# Mutating a minibinder against the deacetylase BshB1

The target was the bacterial bacillithiol biosynthesis deacetylase BshB1.

Target sequence: MELDVLSIAAHRDDTELTCGGTVIKMVQSGYRVGVLDLTAGESGTRGSAELREREANRASHVMGIVHRENMYMPDAGIEHLREYKLNIAQKIRDRRPRTVILPYWKGRHPDHYTTGQIGYEACFFAGLAKLPLKGKPFRPHKIIYSSLYVPSLRPSFVVDITEQFEKKLKAILAYSSQFSAREDMQNLFPSRKDLRERVASLSRHFGLMIGVRYGEPFVMREVAAVNDIVAMPVRSI

Starting minibinder: SSDDDEEYLRKLMRKLGLDDDDYEKLMRFLDDGDDSDDAERFLKSFLDKAKGKDEIVAELIAKLFNLYPNSSFVRAFLDIFDR

Here is the predicted structure of the unmutated complex.
Amino acid sequence: MELDVLSIAAHRDDTELTCGGTVIKMVQSGYRVGVLDLTAGESGTRGSAELREREANRASHVMGIVHRENMYMPDAGIEHLREYKLNIAQKIRDRRPRTVILPYWKGRHPDHYTTGQIGYEACFFAGLAKLPLKGKPFRPHKIIYSSLYVPSLRPSFVVDITEQFEKKLKAILAYSSQFSAREDMQNLFPSRKDLRERVASLSRHFGLMIGVRYGEPFVMREVAAVNDIVAMPVRSI
Amino acid sequence: SSDDDEEYLRKLMRKLGLDDDDYEKLMRFLDDGDDSDDAERFLKSFLDKAKGKDEIVAELIAKLFNLYPNSSFVRAFLDIFDR
Repeated sequence: MELDVLSIAAHRDDTELTCGGTVIKMVQSGYRVGVLDLTAGESGTRGSAELREREANRASHVMGIVHRENMYMPDAGIEHLREYKLNIAQKIRDRRPRTVILPYWKGRHPDHYTTGQIGYEACFFAGLAKLPLKGKPFRPHKIIYSSLYVPSLRPSFVVDITEQFEKKLKAILAYSSQFSAREDMQNLFPSRKDLRERVASLSRHFGLMIGVRYGEPFVMREVAAVNDIVAMPVRSI
Repeated sequence: SSDDDEEYLRKLMRKLGLDDDDYEKLMRFLDDGDDSDDAERFLKSFLDKAKGKDEIVAELIAKLFNLYPNSSFVRAFLDIFDR
């Protein structure tokens, strides 16, 4: 199945948290969206592998994505990373997404910025005829980077997700094994209320940048061409 | 940082059997714009030295695209490499 958008993420709930509103919005616009999770990589303090898979499937149904896959990668050294780059490139070549969403290449979590780095290289590799990959070469046209967790981020653009925000939360909350209703576990796991408040606060922060209630920020390496400076969706004052 | 990027590029080039002189030549083509004949000769010599190491060359070109996304030299590098 060919996709219009592929989100590549380190962990199963990362896409929902960082760009779930945008994913829902693209699905509502008639685009085929999929997710590739690199690790099964929960801390493993709660739930089973089967439970986490069911949670991801439920989140996928809520978002309306047409494809989800996990590569079951461990954290590995640079030698293992090359093999994983080729494996990811094969998935990109198979699905032929014109737009790829990656985790932003800066941040506190090594899995996130490493996934952004190897995901970029995998996109490039998928277009190379010389590499030992099956099928016709394919290089994504657009690579954009999601990053909700960095409030100081200066985004290239922000997507208005005001109408998608509640559905985004529903998708995030499908991962019920990651939340505690028990008070003795509050310091180890965020409550549903705490998670909602954090996601809302960050989304409101970026939404204010474009004059909407909730936004999701993105970075891209390229400068966008503009042909009509009157019609640009920007308001300076 | 640019220091981290330089060290990474030098590391990839050493894996290809290329030295600091080769690195400095590469950087000059990236910085100065070039005569297309000189660039093509350099790239063919470069790729001959790197024969059999296509995956490492691909990593190098990917990094160069990341750092210099609008470079005609990097585009030429890709075109000669991937045929």

Every structure and outcome here was computed, with no lab measurement behind it.

## Helices 5 and 4

Round 1 put methionine in place of the binder's Phe81, which lay in helix 5 against target Leu128 and Lys130. The variant was predicted to be a badly compromised binder compared with the template (the best design so far, here the starting one). It could not be placed reliably on the target, so any explanation is tentative, but a flexible chain may be a poor substitute for a rigid ring here.

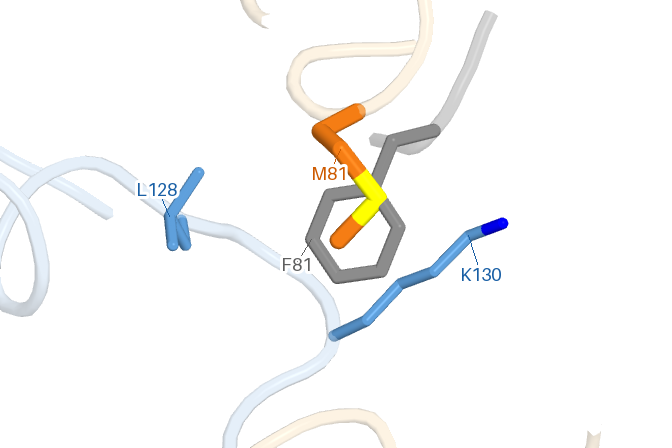
Methionine (orange) in place of Phe81 (gray), with target Leu128 and Lys130 (blue). The close-ups each come from a single predicted structure, whose polar contacts are dashed; the text goes by what most predictions agree on, which may be fewer bonds.

Round 2 put glutamine in place of Ile56 and leucine in place of Ala58, both in helix 4. Ile56 only grazed target Arg82, while Ala58 nestled against target Phe125 and Leu131. The pair sharply reduced predicted affinity. No dependable complex emerged; leucine may have been too large, though neither mutation could be blamed separately.

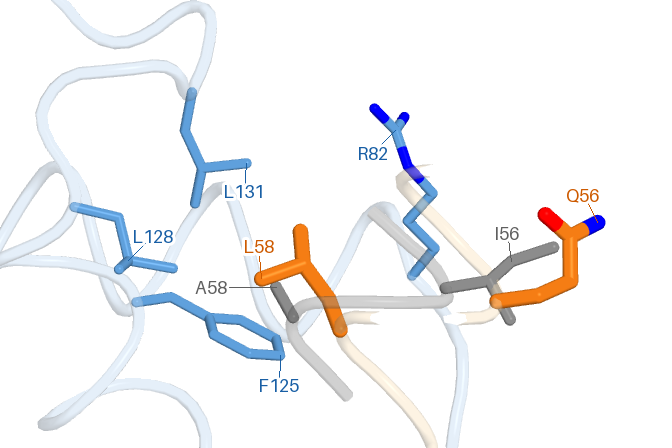
Glutamine at 56 and leucine at 58, with target Arg82, Phe125, Leu128 and Leu131.

Round 3 put methionine in place of Ala62, which touched target Phe124. By prediction, this variant may well bind more tightly, and it became the template. Met62 reached target Tyr120 and Glu121 as well as Phe124, probably covering surface that alanine left bare. Binder Asn66 gained a hydrogen bond to Tyr120, while several contacts with target Arg82 disappeared.

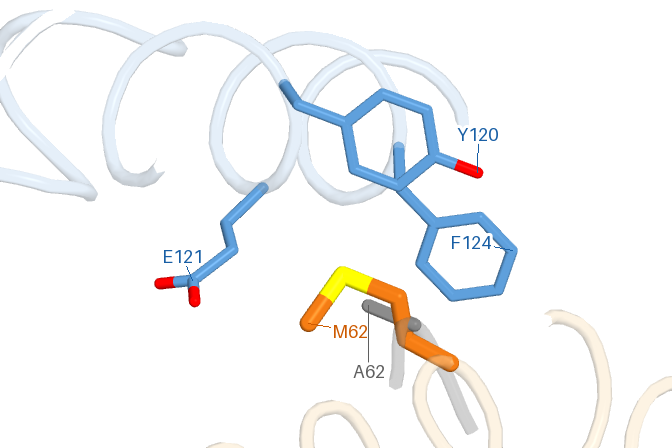
Methionine at 62, with target Tyr120, Glu121 and Phe124.

Round 4 put glutamate in place of Asp54, which rested on target Lys130, and glutamine in place of Glu59, which formed a salt bridge with target Lys85. The prediction: a worse binder. Both new side chains only brushed the target. Losing the charge pair was a plausible cause, although the change at 54 could also have contributed.

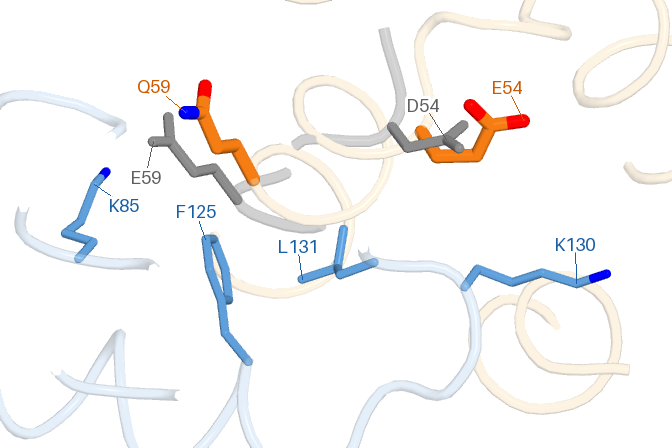
Glutamate at 54 and glutamine at 59, with target Lys85, Phe125, Lys130 and Leu131.

## Around target Tyr120 and Phe124

Round 5 put tyrosine in place of Phe65, which contacted target Phe124, and alanine in place of Asn66, the hydrogen-bond partner of target Tyr120. The modelled variant behaved about like the template and was not kept. Tyr65 still met Phe124, Ala66 had no lasting contact, and Met62 picked up target Phe125. The hydrogen bond seemed dispensable, unless the other changes offset its loss.

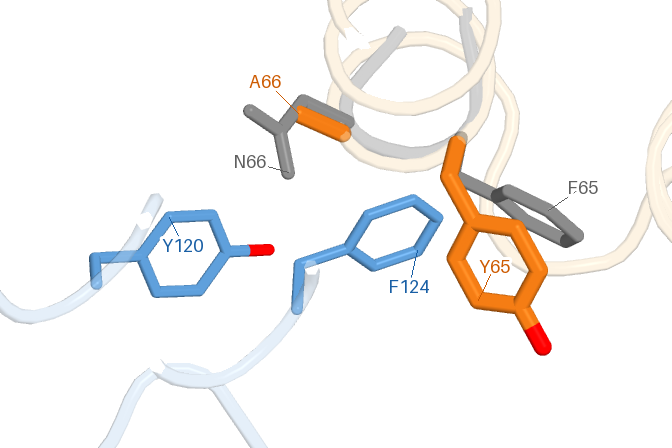
Tyrosine at 65 and alanine at 66, with target Tyr120 and Phe124.

Round 6 put isoleucine in place of Phe65, beside target Phe124, and glutamate in place of Leu78, a helix 5 residue that skimmed target Phe124 and Leu128. The substitutions enhanced predicted affinity, and both were carried forward. Ile65 kept the Phe124 contact, while Glu78 lay against Phe124 and Leu128 and formed a salt bridge with target Arg139. Glutamate's methylene groups can cover nonpolar surface while its tip pairs with a charge, an appealing explanation, although it was never tested alone.

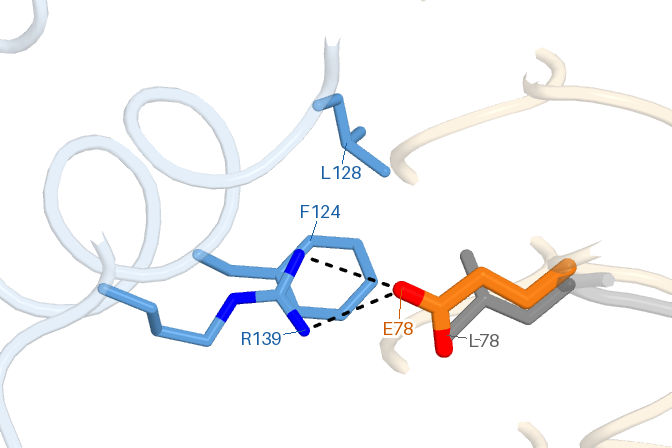
Glutamate at 78, with target Phe124, Leu128 and Arg139.

## Helix 2

Round 7 put arginine in place of Asp32, which had no persistent contact with the target. This variant was expected to bind about as tightly as the template, which stayed unchanged. Arg32 found no partner either, presumably why reversing the charge mattered so little.

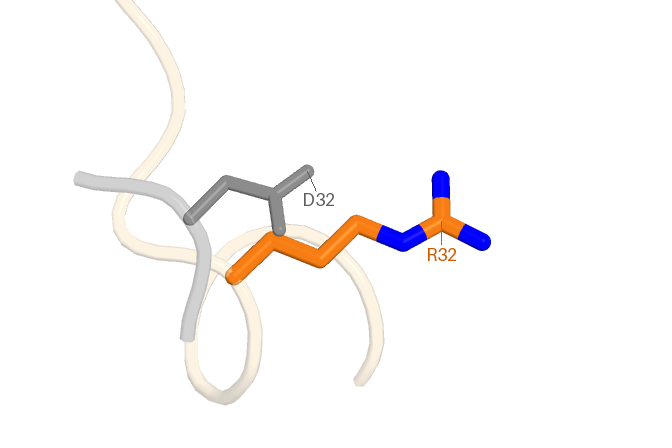
Arginine at 32, with no target residue near enough to draw.

## The target's aromatic patch and the Leu128 loop

Round 8 put phenylalanine in place of both Met62 and Ile65. Met62 spanned target Tyr120, Glu121 and Phe124, and Ile65 touched Phe124. The computed result: a better binder, and the new template. The rings kept the same partners, and binder Ile61 gained contact with Phe124. Aromatic side chains may fit this aromatic patch more closely, but the credit could not be divided between them.

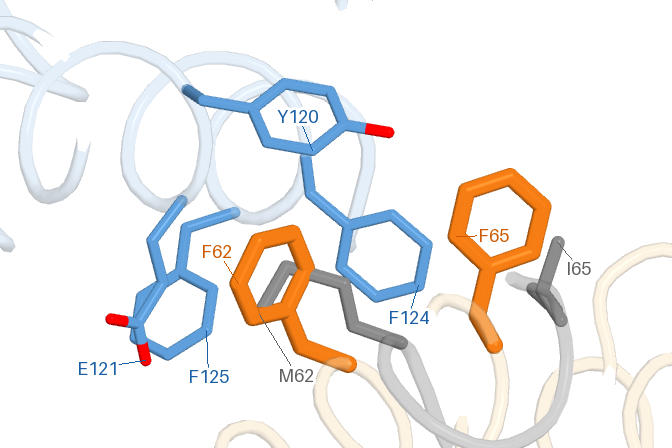
Phenylalanines at 62 and 65, with target Tyr120, Glu121, Phe124 and Phe125.

Round 9 put glutamine in place of the binder's Asp82. This helix 5 residue sat against target Leu128 and Ala129 and hydrogen-bonded to the backbone of Ala129 and Lys130. The variant behaved as a compromised binder in the prediction. Gln82 bonded to the backbone of Gly127 and Ala129 instead, and binder Asp54 and Glu78 lost their contacts with Lys130 and Phe124, respectively. A short carboxylate probably suited the loop's backbone NH groups better than a longer, neutral amide.

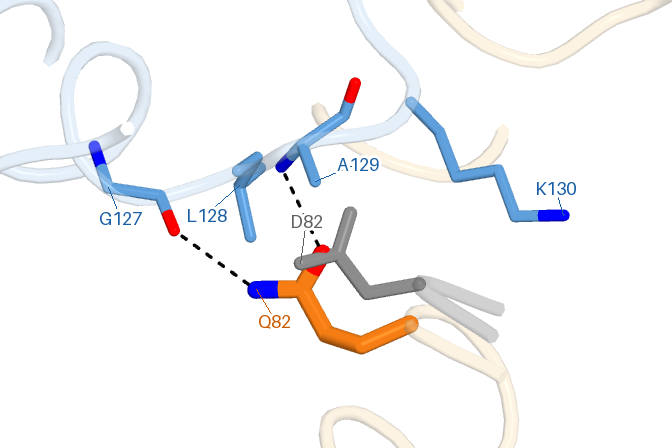
Glutamine at 82, with target Gly127, Leu128, Ala129 and Lys130.

Round 10 put valine in place of Asp54, next to target Lys130, and glutamate in place of Ala58, next to target Phe125 and Leu131. Together they greatly lowered predicted affinity. The binding position was too uncertain to read contacts from. Either removing an acid near lysine or pushing one into a tight hydrophobic spot could have been responsible.

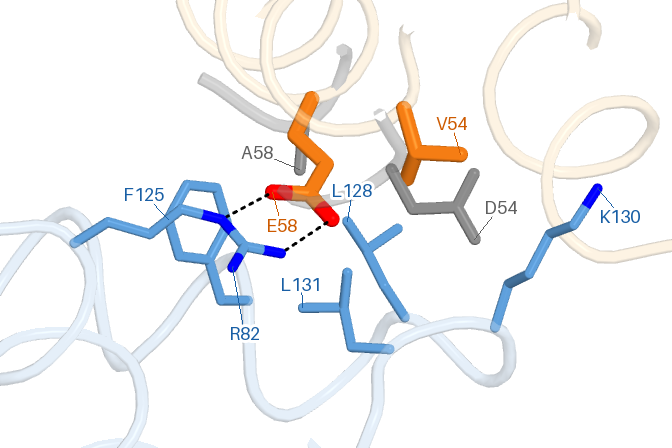
Valine at 54 and glutamate at 58, with target Arg82, Phe125, Leu128, Lys130 and Leu131.

Round 11 put glutamine in place of Asn66, which hydrogen-bonded to target Tyr120. Taken alone, this mutation may well tighten binding, according to the prediction, and it joined the template. Gln66 lay against Tyr120 without the hydrogen bond, suggesting that the extra methylene allowed packing that was worth more.

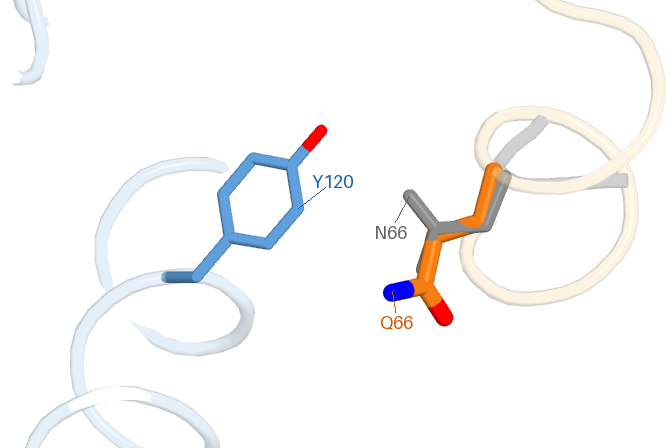
Glutamine at 66, with target Tyr120.

Round 12 again put glutamine in place of Asp82, the partner of the target's Ala129 and Lys130 backbone, now on the template carrying Gln66. The forecast: a worse binder. Gln82 once more bonded to Gly127 and Ala129. This time no other contacts were lost, pointing to the altered grip on the loop as the likely cost.

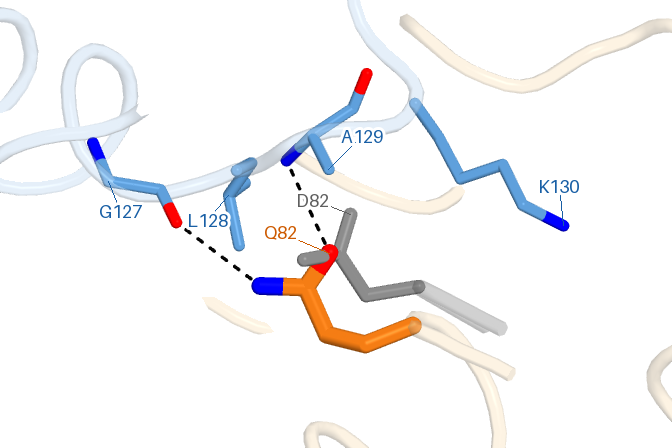
Glutamine at 82 on the updated template, with target Gly127, Leu128, Ala129 and Lys130.

Round 13 put tyrosine in place of Phe62, which covered target Tyr120, Glu121 and Phe124. The variant was modelled as a severely compromised binder. Tyr62 kept those partners and added Phe125, but binder Asp54 lost target Lys130 and Gln66 lost Tyr120. The hydroxyl may have been hard to accommodate in a site that suited nonpolar side chains, nudging the helix out of position.

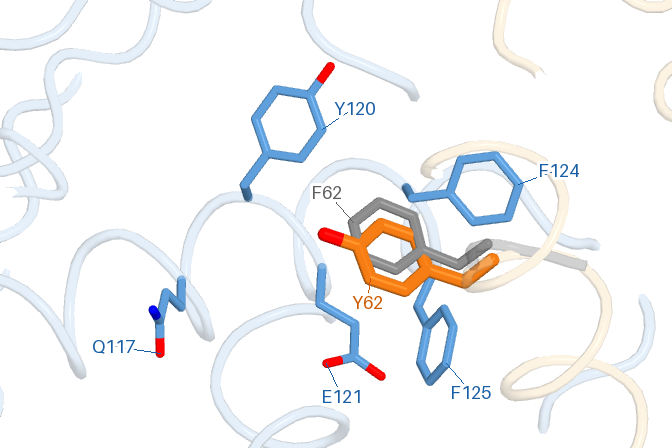
Tyrosine at 62, with target Gln117, Tyr120, Glu121, Phe124 and Phe125.

Round 14 put methionine in place of Asp82, with its two hydrogen bonds to the target loop. The substitution cut predicted affinity steeply. Met82 still touched target Leu128 and Ala129 but made no backbone hydrogen bonds, and binder Asp54 lost Lys130. Since glutamine kept some bonding and cost less, those polar contacts seemed to matter more than packing.

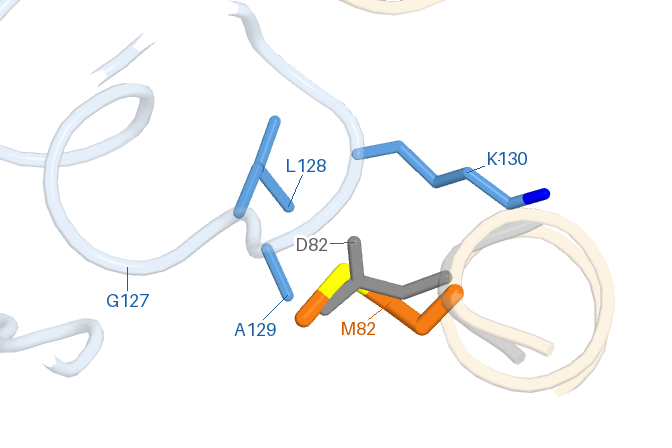
Methionine at 82, with target Gly127, Leu128, Ala129 and Lys130.

## Helix 4 near target Phe125

Round 15 put arginine in place of Ala58, whose methyl group met target Phe125 and Leu131. On its own, this mutation was predicted to leave the binder far weaker than the template. No trustworthy arrangement was found, consistent with a long, charged side chain having no room there.

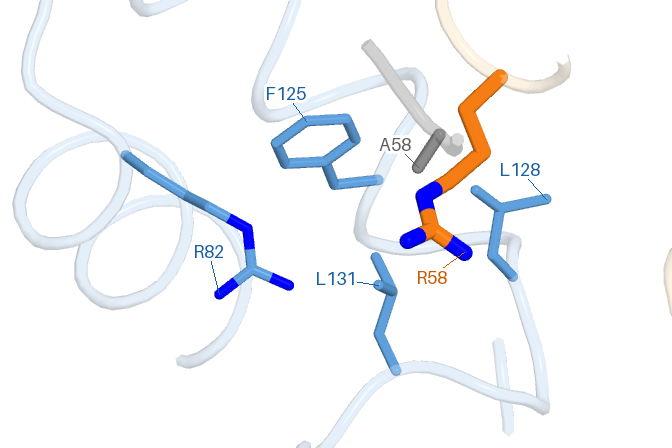
Arginine at 58, with target Arg82, Phe125, Leu128 and Leu131.

Round 16 put tryptophan in place of Glu59, which paired with target Lys85 but also sat near the like-charged Glu121. The computed outcome: a much worse binder. Trp59 leaned on target Arg82 and Phe125, and binder Phe62 gained Phe125, while Gln66 lost Tyr120. As with glutamine in round 4, the salt bridge was gone, and the new packing apparently could not make up for it.

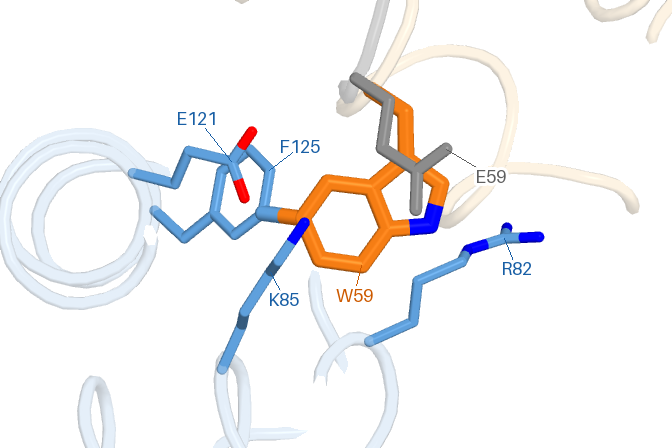
Tryptophan at 59, with target Arg82, Lys85, Glu121 and Phe125.

Round 17 put serine in place of Ala58, against target Phe125 and Leu131. The variant was predicted to behave as a heavily compromised binder. Ser58 touched the same two residues, so the contacts did not explain the drop. Burying a hydroxyl against nonpolar groups may have been costly, as may serine's lower helix propensity.

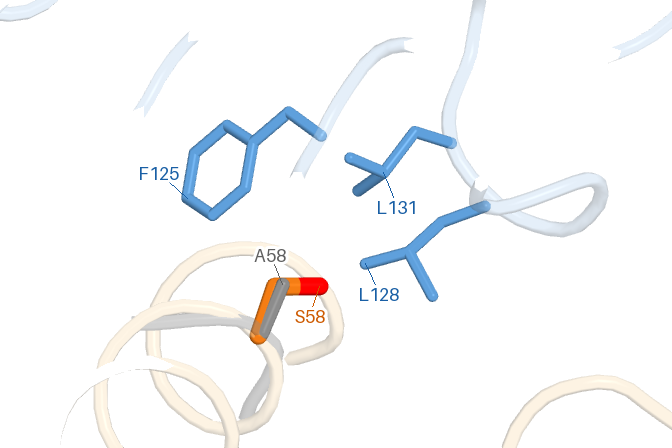
Serine at 58, with target Phe125, Leu128 and Leu131.

## The whole interface

The best design was the template from round 11. It carried phenylalanine in place of Ala62, glutamine in place of Asn66 and glutamate in place of Leu78, with position 65 back at phenylalanine. Its interface was confidently modelled, and it was predicted to bind far better than the starting design.

Final sequence: SSDDDEEYLRKLMRKLGLDDDDYEKLMRFLDDGDDSDDAERFLKSFLDKAKGKDEIVAELIFKLFQLYPNSSFVRAFEDIFDR

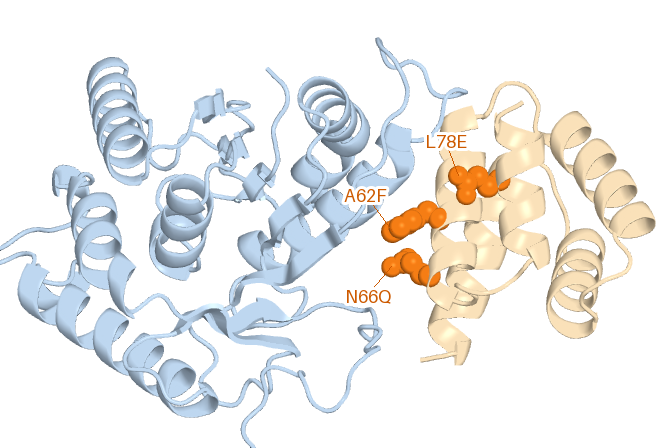
The final complex, with the target pale blue, the binder pale orange and side chains that differ from the start as orange spheres.

The predictions favored nonpolar coverage of target Tyr120 and Phe124 by helix 4, using Ile61, Phe62 and Phe65, with Gln66 alongside. Position 65 appeared fairly tolerant, though it only changed in paired mutations. Against target Phe125 and Leu131, position 58 seemed to need a side chain both tiny and nonpolar, since every variant lacking Ala58 fared far worse.

Around that core, the predictions favored well-placed acids: Glu59 for target Lys85, Asp82 for the Ala129 and Lys130 backbone and, on evidence from paired mutations only, Glu78 for Arg139 and Asp54 near Lys130. They also favored keeping the Phe81 ring by target Lys130. They argued against bulk or polarity at 58, a hydroxyl on the ring at 62, and trading the acids at 59 or 82 for neutral side chains, even ones that offered new contacts.